Student: Which surface of the target, a peptidase M41 domain-containing protein from Frankiaceae, does this 67-residue minibinder cover? Here are the sequences.

Target: MSKDHRRIVAVHEAGHWLAAREYAARGVQATLTTTPRGGARGITTLRRWRGSDLQFVAYTLAGATAARLITGDAGLHGSDDLQVARTVCRNIHADISDAEHLAATLVRTHRRHIERAARQLYDTGRI

Starting binder: MKKFTKDELILFRFSALRLSKIDGVEAATLIIEKDEGRRRYPMILRLTIDGKTIEIPIAIFEVDDDN

Predicted structure:
């Protein structure tokens, strides 16, 4: 259970990390920490976003998309990602399914890179 | 008295990040610090331009004070 949980979170964060890098964001870092209860918490941060608004929504969805496609579990417990994606889509008048398609395409195209990043994140706690 | 919803805070953060599309803006971050000893706390836009960091207060909001 908890080792499966850590892997799911690592893949989720590696999905965000990969998408941000592919959309030319700057200062992209991902970290994975152990919570006091023995669980895992991940975060991906960036300093600069240069992609389109739709690509930002795809980046927001890429964590869950990667986790779902690679591990079978979207890794969404405690996550705001879906609310962020829906809220931004409403604001920019975009169809969220277009961002979902971009995220799925990105994850499938770069699956091995995401898996390598997730392994590094799992093993070392940062990328 | 206006409290910002989660959706409004999401949009503030998204809008702040979009400032990083401007050439010369090296970083753009929205900071919302809740200080439990204060009734008012700022929403601050932190920008890094030409290697220099500036902070711009963009809103101040109150919490209802129960003590």
């Amino acid at each position: 259970m908890s080792k499966d949980h850590r892997r799911i979170v690592a893949v989720h964060e590696a999905g965000h990390w990969l998408a941000a890098r592919e959309y030319a964001a700057r200062g992209v870092q991902a970290t994975l920490t152990t919570t006091p209860r023995g669980g895992a918490r991940g975060i991906t941060t960036l300093r600069r976003w240069r992609g389109s608004d739709l690509q930002f929504v795809a980046y927001t969805l890429a964590g869950a998309t990667a986790a779902r496609l690679i591990t079978g579990d979207a890794g969404l417990h405690g996550s705001d990602d879906l609310q962020v994606a829906r809220t931004v889509c409403r604001n920019i008048h975009a169809d969220i399914s277009d961002a979902e398609h971009l995220a799925a395409t990105l994850v499938r195209t770069h699956r091995r890179h995401i898996e390598r990043a997730a392994r590094q994140l799992y093993d070392t706690g940062r990328i | 008295m206006k409290k910002f919803t989660k959706d409004e805070l999401i949009l503030f953060r998204f809008s702040a990040l979009r400032l990083s599309k401007i050439d010369g803006v090296e970083a753009a971050t929205l900071i919302i610090e809740k200080d439990e000893g204060r009734r008012r706390y700022p929403m601050i836009l932190r920008l890094t331009i030409d290697g220099k960091t500036i902070e711009i207060p963009i809103a101040i909001f109150e919490v209802d004070d129960d003590n």

Tutor: The binder's first helix lies across a helical patch of the target, including Asp53, Phe56 and much of Gln83 to Ile92. That helix and the first strand also meet the target's loop from Leu46 to Ser52. Every structure and binding outcome here is computed, not measured.

Student: Can you tell me whether mutating the binder with Val25Ile and Asp50Gly damages the interface?

Tutor: No, predicted binding holds, and the starting design remains the current lead. Loop residue 25 goes from grazing target Arg48 to forming a backbone hydrogen bond with it. Position 50 stays off the interface.

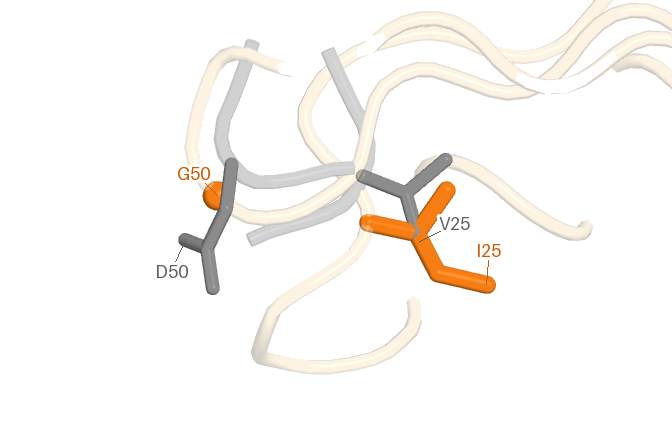
Val25Ile and Asp50Gly, with old side chains gray and new ones orange; target residues, blue in these close-ups, are too distant to appear. Only one of the repeated predictions is pictured each time, with dashes for its possible hydrogen bonds; the text follows the consensus of the predictions, so the two can differ.

Student: True or false: Ile10Phe with Leu17Trp strengthens binding.

Tutor: False; predicted binding is far weaker. In the helix, Ile10 rests against target Gln83, Val84 and Thr87, and Leu17 against target Leu46, Trp49 and Phe56. The variant cannot be placed reliably, perhaps because one or both aromatic rings overfill these sites.

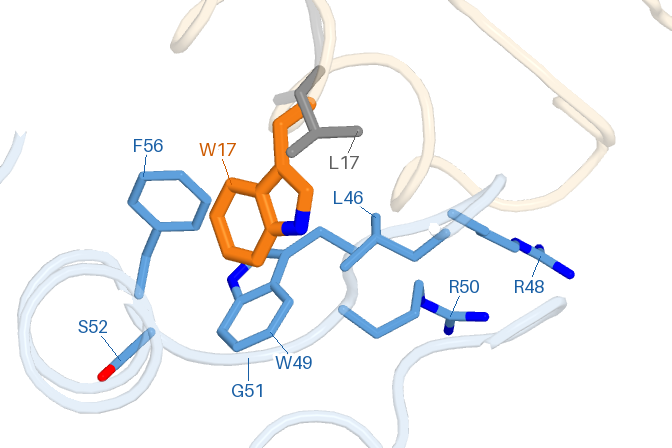
Leu17Trp, overlaid on the earlier pose, near target Leu46, Trp49 and Phe56.

Student: True or false: Val25Ile with Val63Ile would cost some binding.

Tutor: False; binding is predicted to stay level, and the current lead stands. Ile25 again forms a backbone hydrogen bond to target Arg48, while loop position 63 has no lasting contact either way.

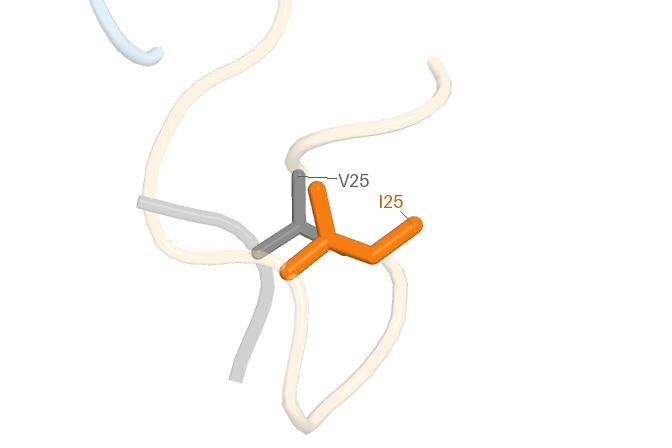
Val25Ile, with no target residue close enough to draw.

Student: Do Phe14Ile, Lys21Ile and Ala27Ser damage the interface?

Tutor: Yes, predicted binding suffers greatly, leaving no dependable pose. Phe14 sits against target Asp53, Phe56, Val88 and Ile92, a span isoleucine may not fill. Lys21 loses the amine that bonds to target Asp53 and the Gly51 backbone, and Ala27, against target Arg47, turns polar. Any of these could contribute.

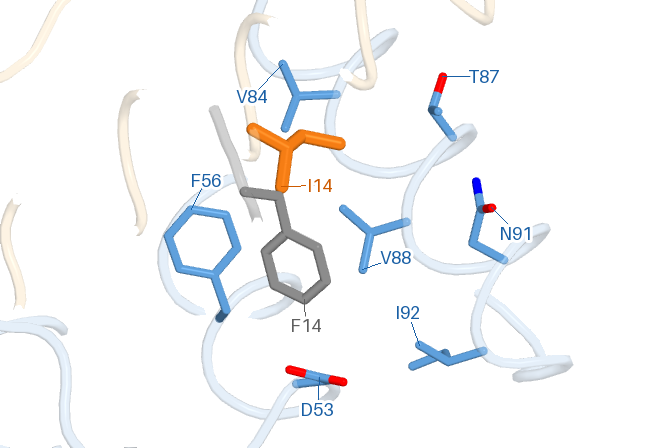
Phe14Ile among target Asp53, Phe56, Val88 and Ile92.

Student: True or false: Lys6Arg with Lys21Trp improves binding.

Tutor: False; modelled binding weakens. Arg6 keeps lysine's salt bridge to target Asp80 and contact with Gln83. Trp21 bonds to the target's Trp49 backbone and leans on Arg50 and Ser52, but gives up the Gly51 bond and Asp53 salt bridge. Binder Arg18 also stops packing against Asp53, so I suspect disruption there.

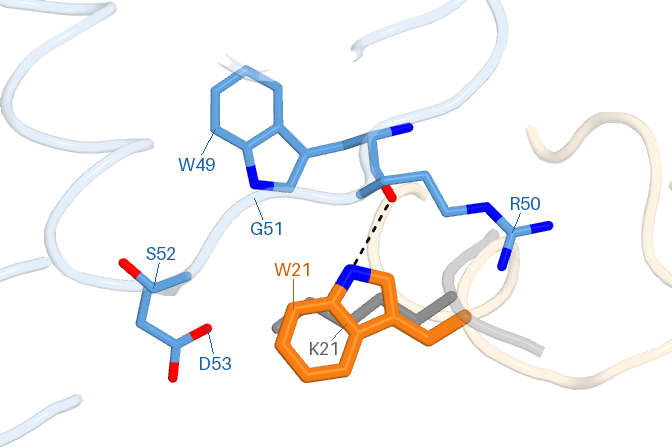
Lys21Trp beside target Trp49 through Asp53.

Student: True or false: Arg18Asn, Ile22Asp and Val25Ile would sacrifice some binding.

Tutor: True, predicted binding drops, and the pose shifts. Arg18 forms a salt bridge with target Asp53, which the shorter, neutral asparagine only brushes. Loop position 22 makes no lasting contact either way, and Ile25 merely grazes target Arg48. This step cannot separate their effects.

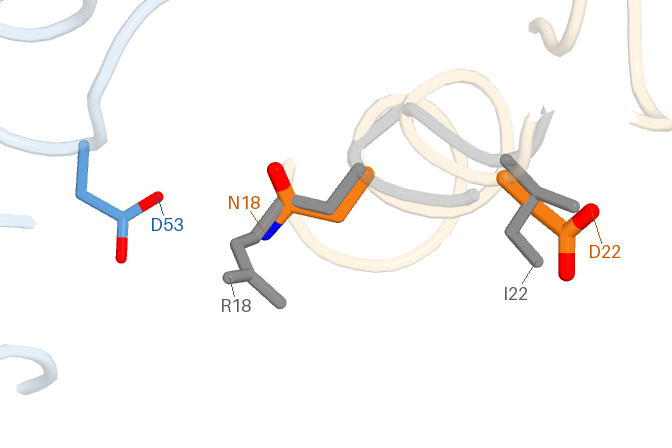
Arg18Asn and Ile22Asp, with target Asp53.

Student: Can you tell me whether Leu17Ala with Lys21Met harms the interface?

Tutor: Yes, binding likely suffers. Ala17 still touches target Trp49 and Phe56 but no longer reaches Leu46. Met21 trades lysine's polar bonds for contact with Trp49. Binder Lys6 gains a hydrogen bond to target Gln83, while Arg18 loses its packing against Asp53. Both poorer filling and lost charge may matter.

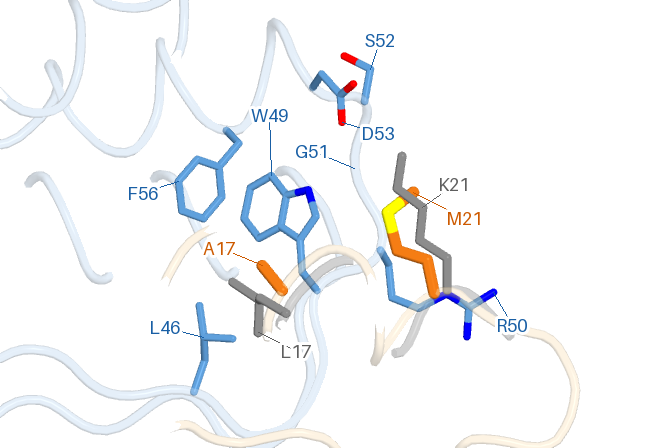
Lys21Met and Leu17Ala near target Leu46, Trp49, Asp53 and Phe56.

Student: True or false: Ile10Leu with Asp23Leu tightens binding.

Tutor: False; predicted binding falls sharply, with no trustworthy placement. Leucine matches isoleucine's size but branches differently, so it may fit poorly against target Gln83, Val84 and Thr87. Loop residue Asp23 only skims target Arg50, but losing its charge could also count.

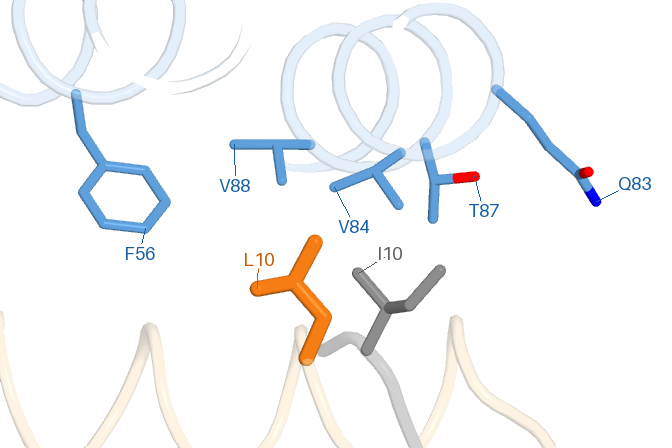
Ile10Leu near target Gln83, Val84 and Thr87.

Student: True or false: Asp7Lys with Glu26Ile would cost some binding.

Tutor: True, the predicted loss is large, and the pose becomes uncertain. Asp7 hydrogen-bonds to target Gln83 and Thr87 and pairs with Arg90, which would probably repel lysine. The strand also loses the acidic Glu26, which lightly touches target Arg47 and Arg48.

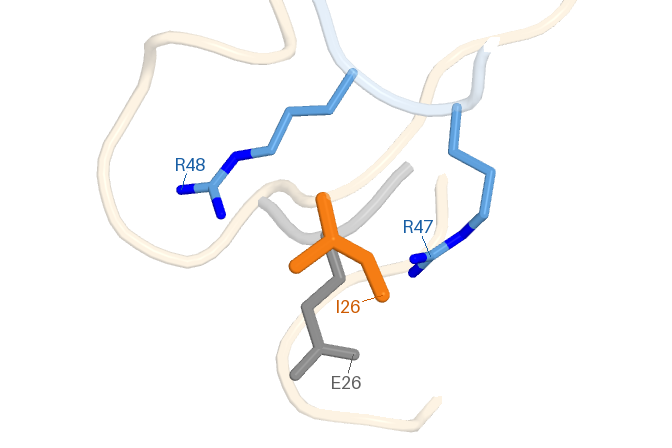
Glu26Ile, overlaid on the earlier pose, beside target Arg47 and Arg48.

Student: Do Asp7Ser and Gly24Ala damage the interface?

Tutor: Yes, predicted binding declines. Ser7 only brushes target Gln83 and Thr87 and loses the Arg90 salt bridge, suggesting that a small, neutral side chain is insufficient. Binder Arg18 stops packing against target Asp53 too. Position 24 stays out of contact, although replacing glycine might strain its loop.

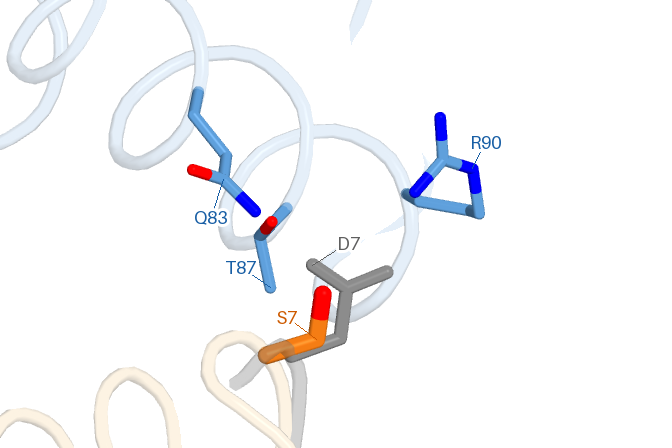
Asp7Ser near target Gln83, Thr87 and Arg90.

Student: True or false: Leu11Met, Asp23Glu and Glu26Lys strengthen binding.

Tutor: False; computed binding gets weaker. Met11 keeps leucine's contacts with target Thr87 and Asn91 and adds Val88, while Glu23 loses the faint touch on target Arg50. Lys26 gains a backbone bond to target Arg47 but brings positive charge near Arg48, and that repulsion may outweigh the gains.

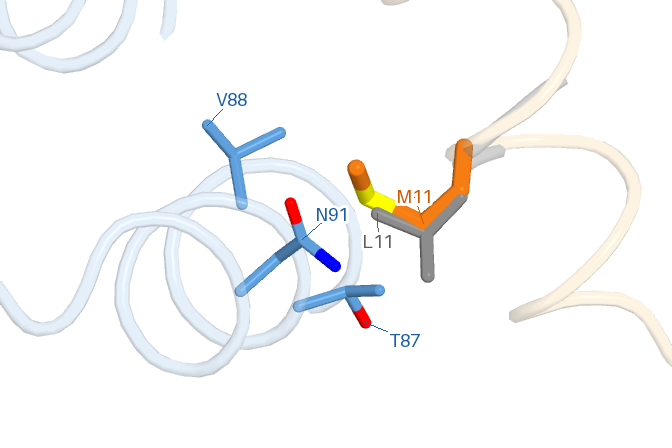
Leu11Met against target Thr87, Val88 and Asn91.

Student: True or false: Ser15His with Thr29His would give up some binding.

Tutor: False; predicted binding improves, and this becomes the current lead. Neither original residue holds a contact. In the helix, His15 now hydrogen-bonds to target Asn91. In the strand, His29 lies against target Arg47 and bonds to the Leu46 and Arg47 backbone. Histidine's longer reach and polar ring plausibly help, though neither mutation is tested alone.

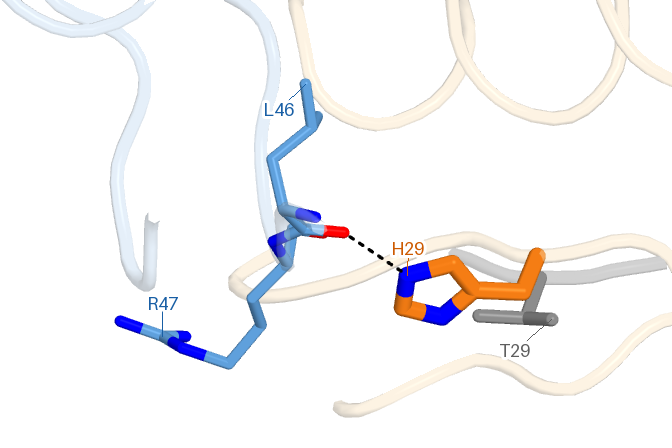
Thr29His beside target Leu46 and Arg47.

Student: Can you tell me whether adding Arg18Tyr, Ser20Ala and Glu26Asp damages the interface?

Tutor: Yes, predicted binding suffers heavily, and no reliable pose emerges. Tyr18 cannot form a salt bridge with target Asp53. Ala20 lacks the hydroxyl that bonds to the target's Trp49 backbone. Shortening Glu26 might disturb its backbone bond to target Arg47. The blame cannot be divided.

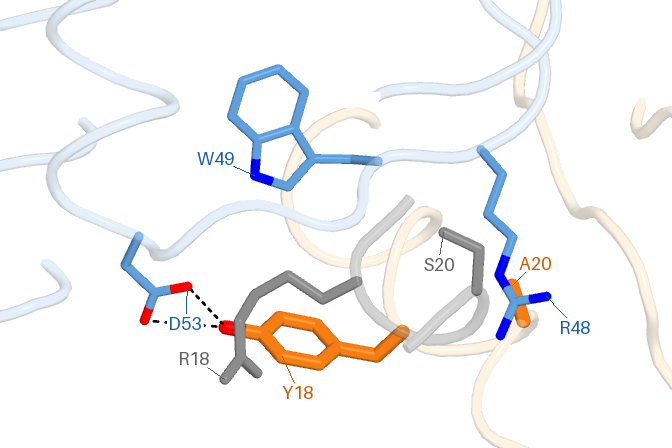
Ser20Ala and Arg18Tyr near target Arg48, Trp49 and Asp53.

Student: True or false: Glu8Lys, Met43Leu and Val63Ile improve binding.

Tutor: False; predicted binding weakens. These positions, in the helix, second strand and a loop, have no persistent target contact before or after, so the contacts don't explain it.

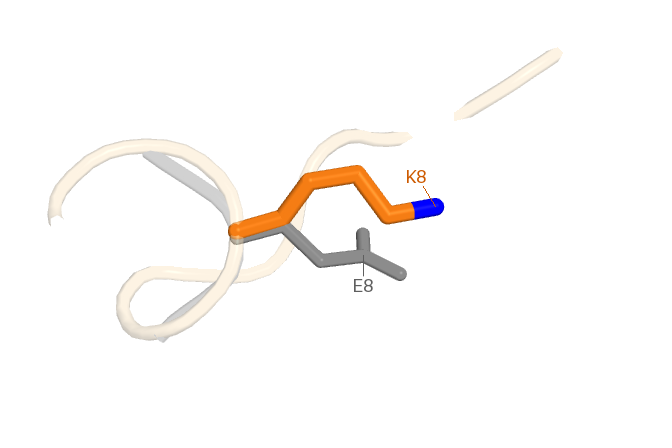
Glu8Lys, with no target residue near enough to show.

Student: True or false: Val25Ile, Pro42Ser and Val63Ile would cost some binding.

Tutor: False; the design gains predicted binding and becomes the current lead. Position 25 keeps the backbone bond to target Arg48 already present in the preceding lead, and binder Ile22 gains one. Positions 42 and 63 stay off the interface. Replacing proline in the second strand might let the fold settle, but the two isoleucines' earlier neutral result came without the histidines, so Pro42Ser isn't isolated.

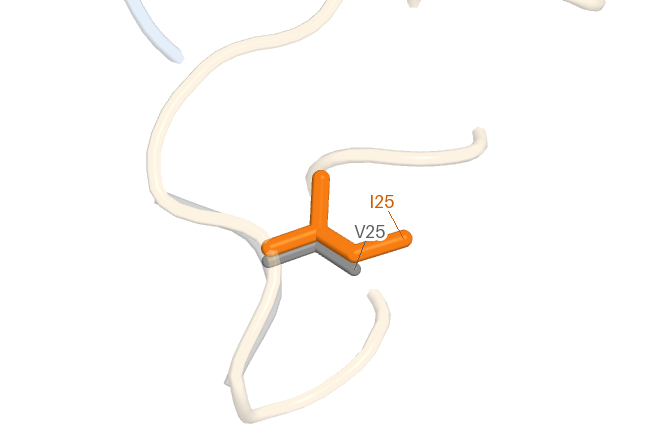
Val25Ile, with no target residue within drawing range.

Student: Do Asp7Thr and Leu11Glu damage the interface?

Tutor: Yes, predicted binding is far worse. Thr7 keeps the bond to target Gln83 but loses Thr87 and Arg90. Glu11 still touches target Thr87 and hydrogen-bonds to Asn91, but loses Val88 and puts charge in a partly greasy site. Binder Ile22 loses its Arg48 bond. New links from binder Lys21 to target Asp53 and binder Asp66 to target Gln83 apparently cannot compensate.

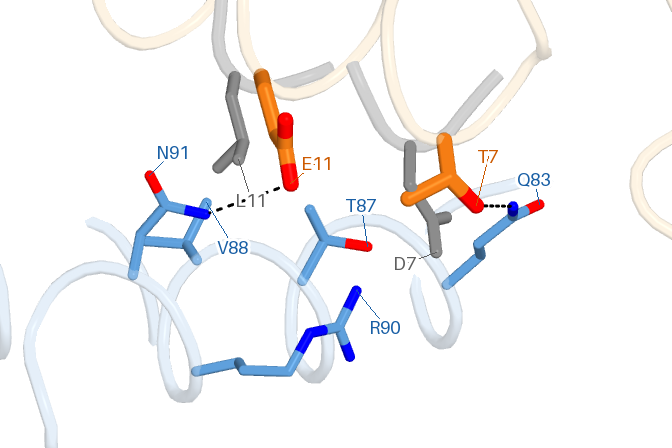
Asp7Thr and Leu11Glu near target Gln83, Thr87, Val88, Arg90 and Asn91.

Student: True or false: Glu8Lys, Arg13Lys and Arg18Asn strengthen binding.

Tutor: False; predicted binding is essentially unchanged, so the current lead stays. Helix positions 8 and 13 remain out of contact. Asn18 only brushes target Trp49 and Asp53, and binder Ile22 and Ile25 lose their Arg48 bonds. However, Lys21 regains its salt bridge to Asp53, possibly covering for the missing arginine.

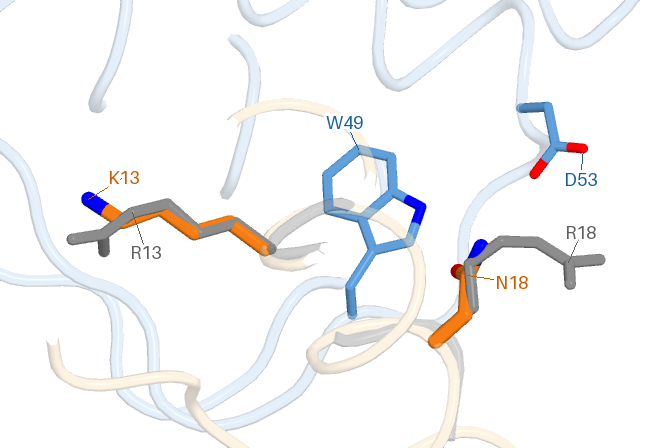
Arg18Asn and Arg13Lys, with target Trp49 and Asp53.

Student: Which design comes out best overall?

Tutor: The one carrying Ser15His, Val25Ile, Thr29His, Pro42Ser and Val63Ile. Its predicted binding is far better than the starting design's, and its interface is modelled with confidence.

Final binder: MKKFTKDELILFRFHALRLSKIDGIEAAHLIIEKDEGRRRYSMILRLTIDGKTIEIPIAIFEIDDDN

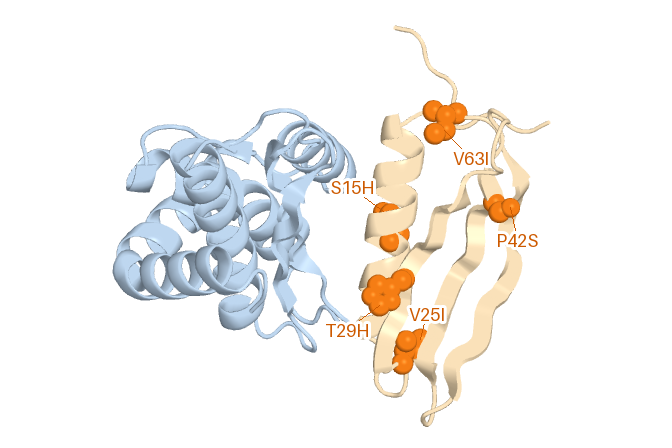
The final complex, with the target pale blue, the binder pale orange and the changed side chains as orange spheres.

Student: What does this target want from a binder?

Tutor: The predictions favor a hydrophobic helix face: Ile10 against target Val84, Leu11 against Thr87 and Val88, Phe14 against Phe56 and Ile92, and Leu17 against Leu46 and Trp49. Around it, they favor acidic Asp7 facing target Arg90, His15 reaching Asn91, and a positive charge from Arg18 or Lys21 for Asp53.

Along the target's loop, they favor Ser20's hydroxyl, backbone bonds from positions 22 and 25 to Arg48, and Ala27 and His29 against Arg47.

Since the mutations come in groups, the cautions are inferences: avoid resizing or reshaping the hydrophobic side chains, charging position 11, removing the acid at 7, making 21 hydrophobic, or placing positive charge at 26 beside the target's arginines.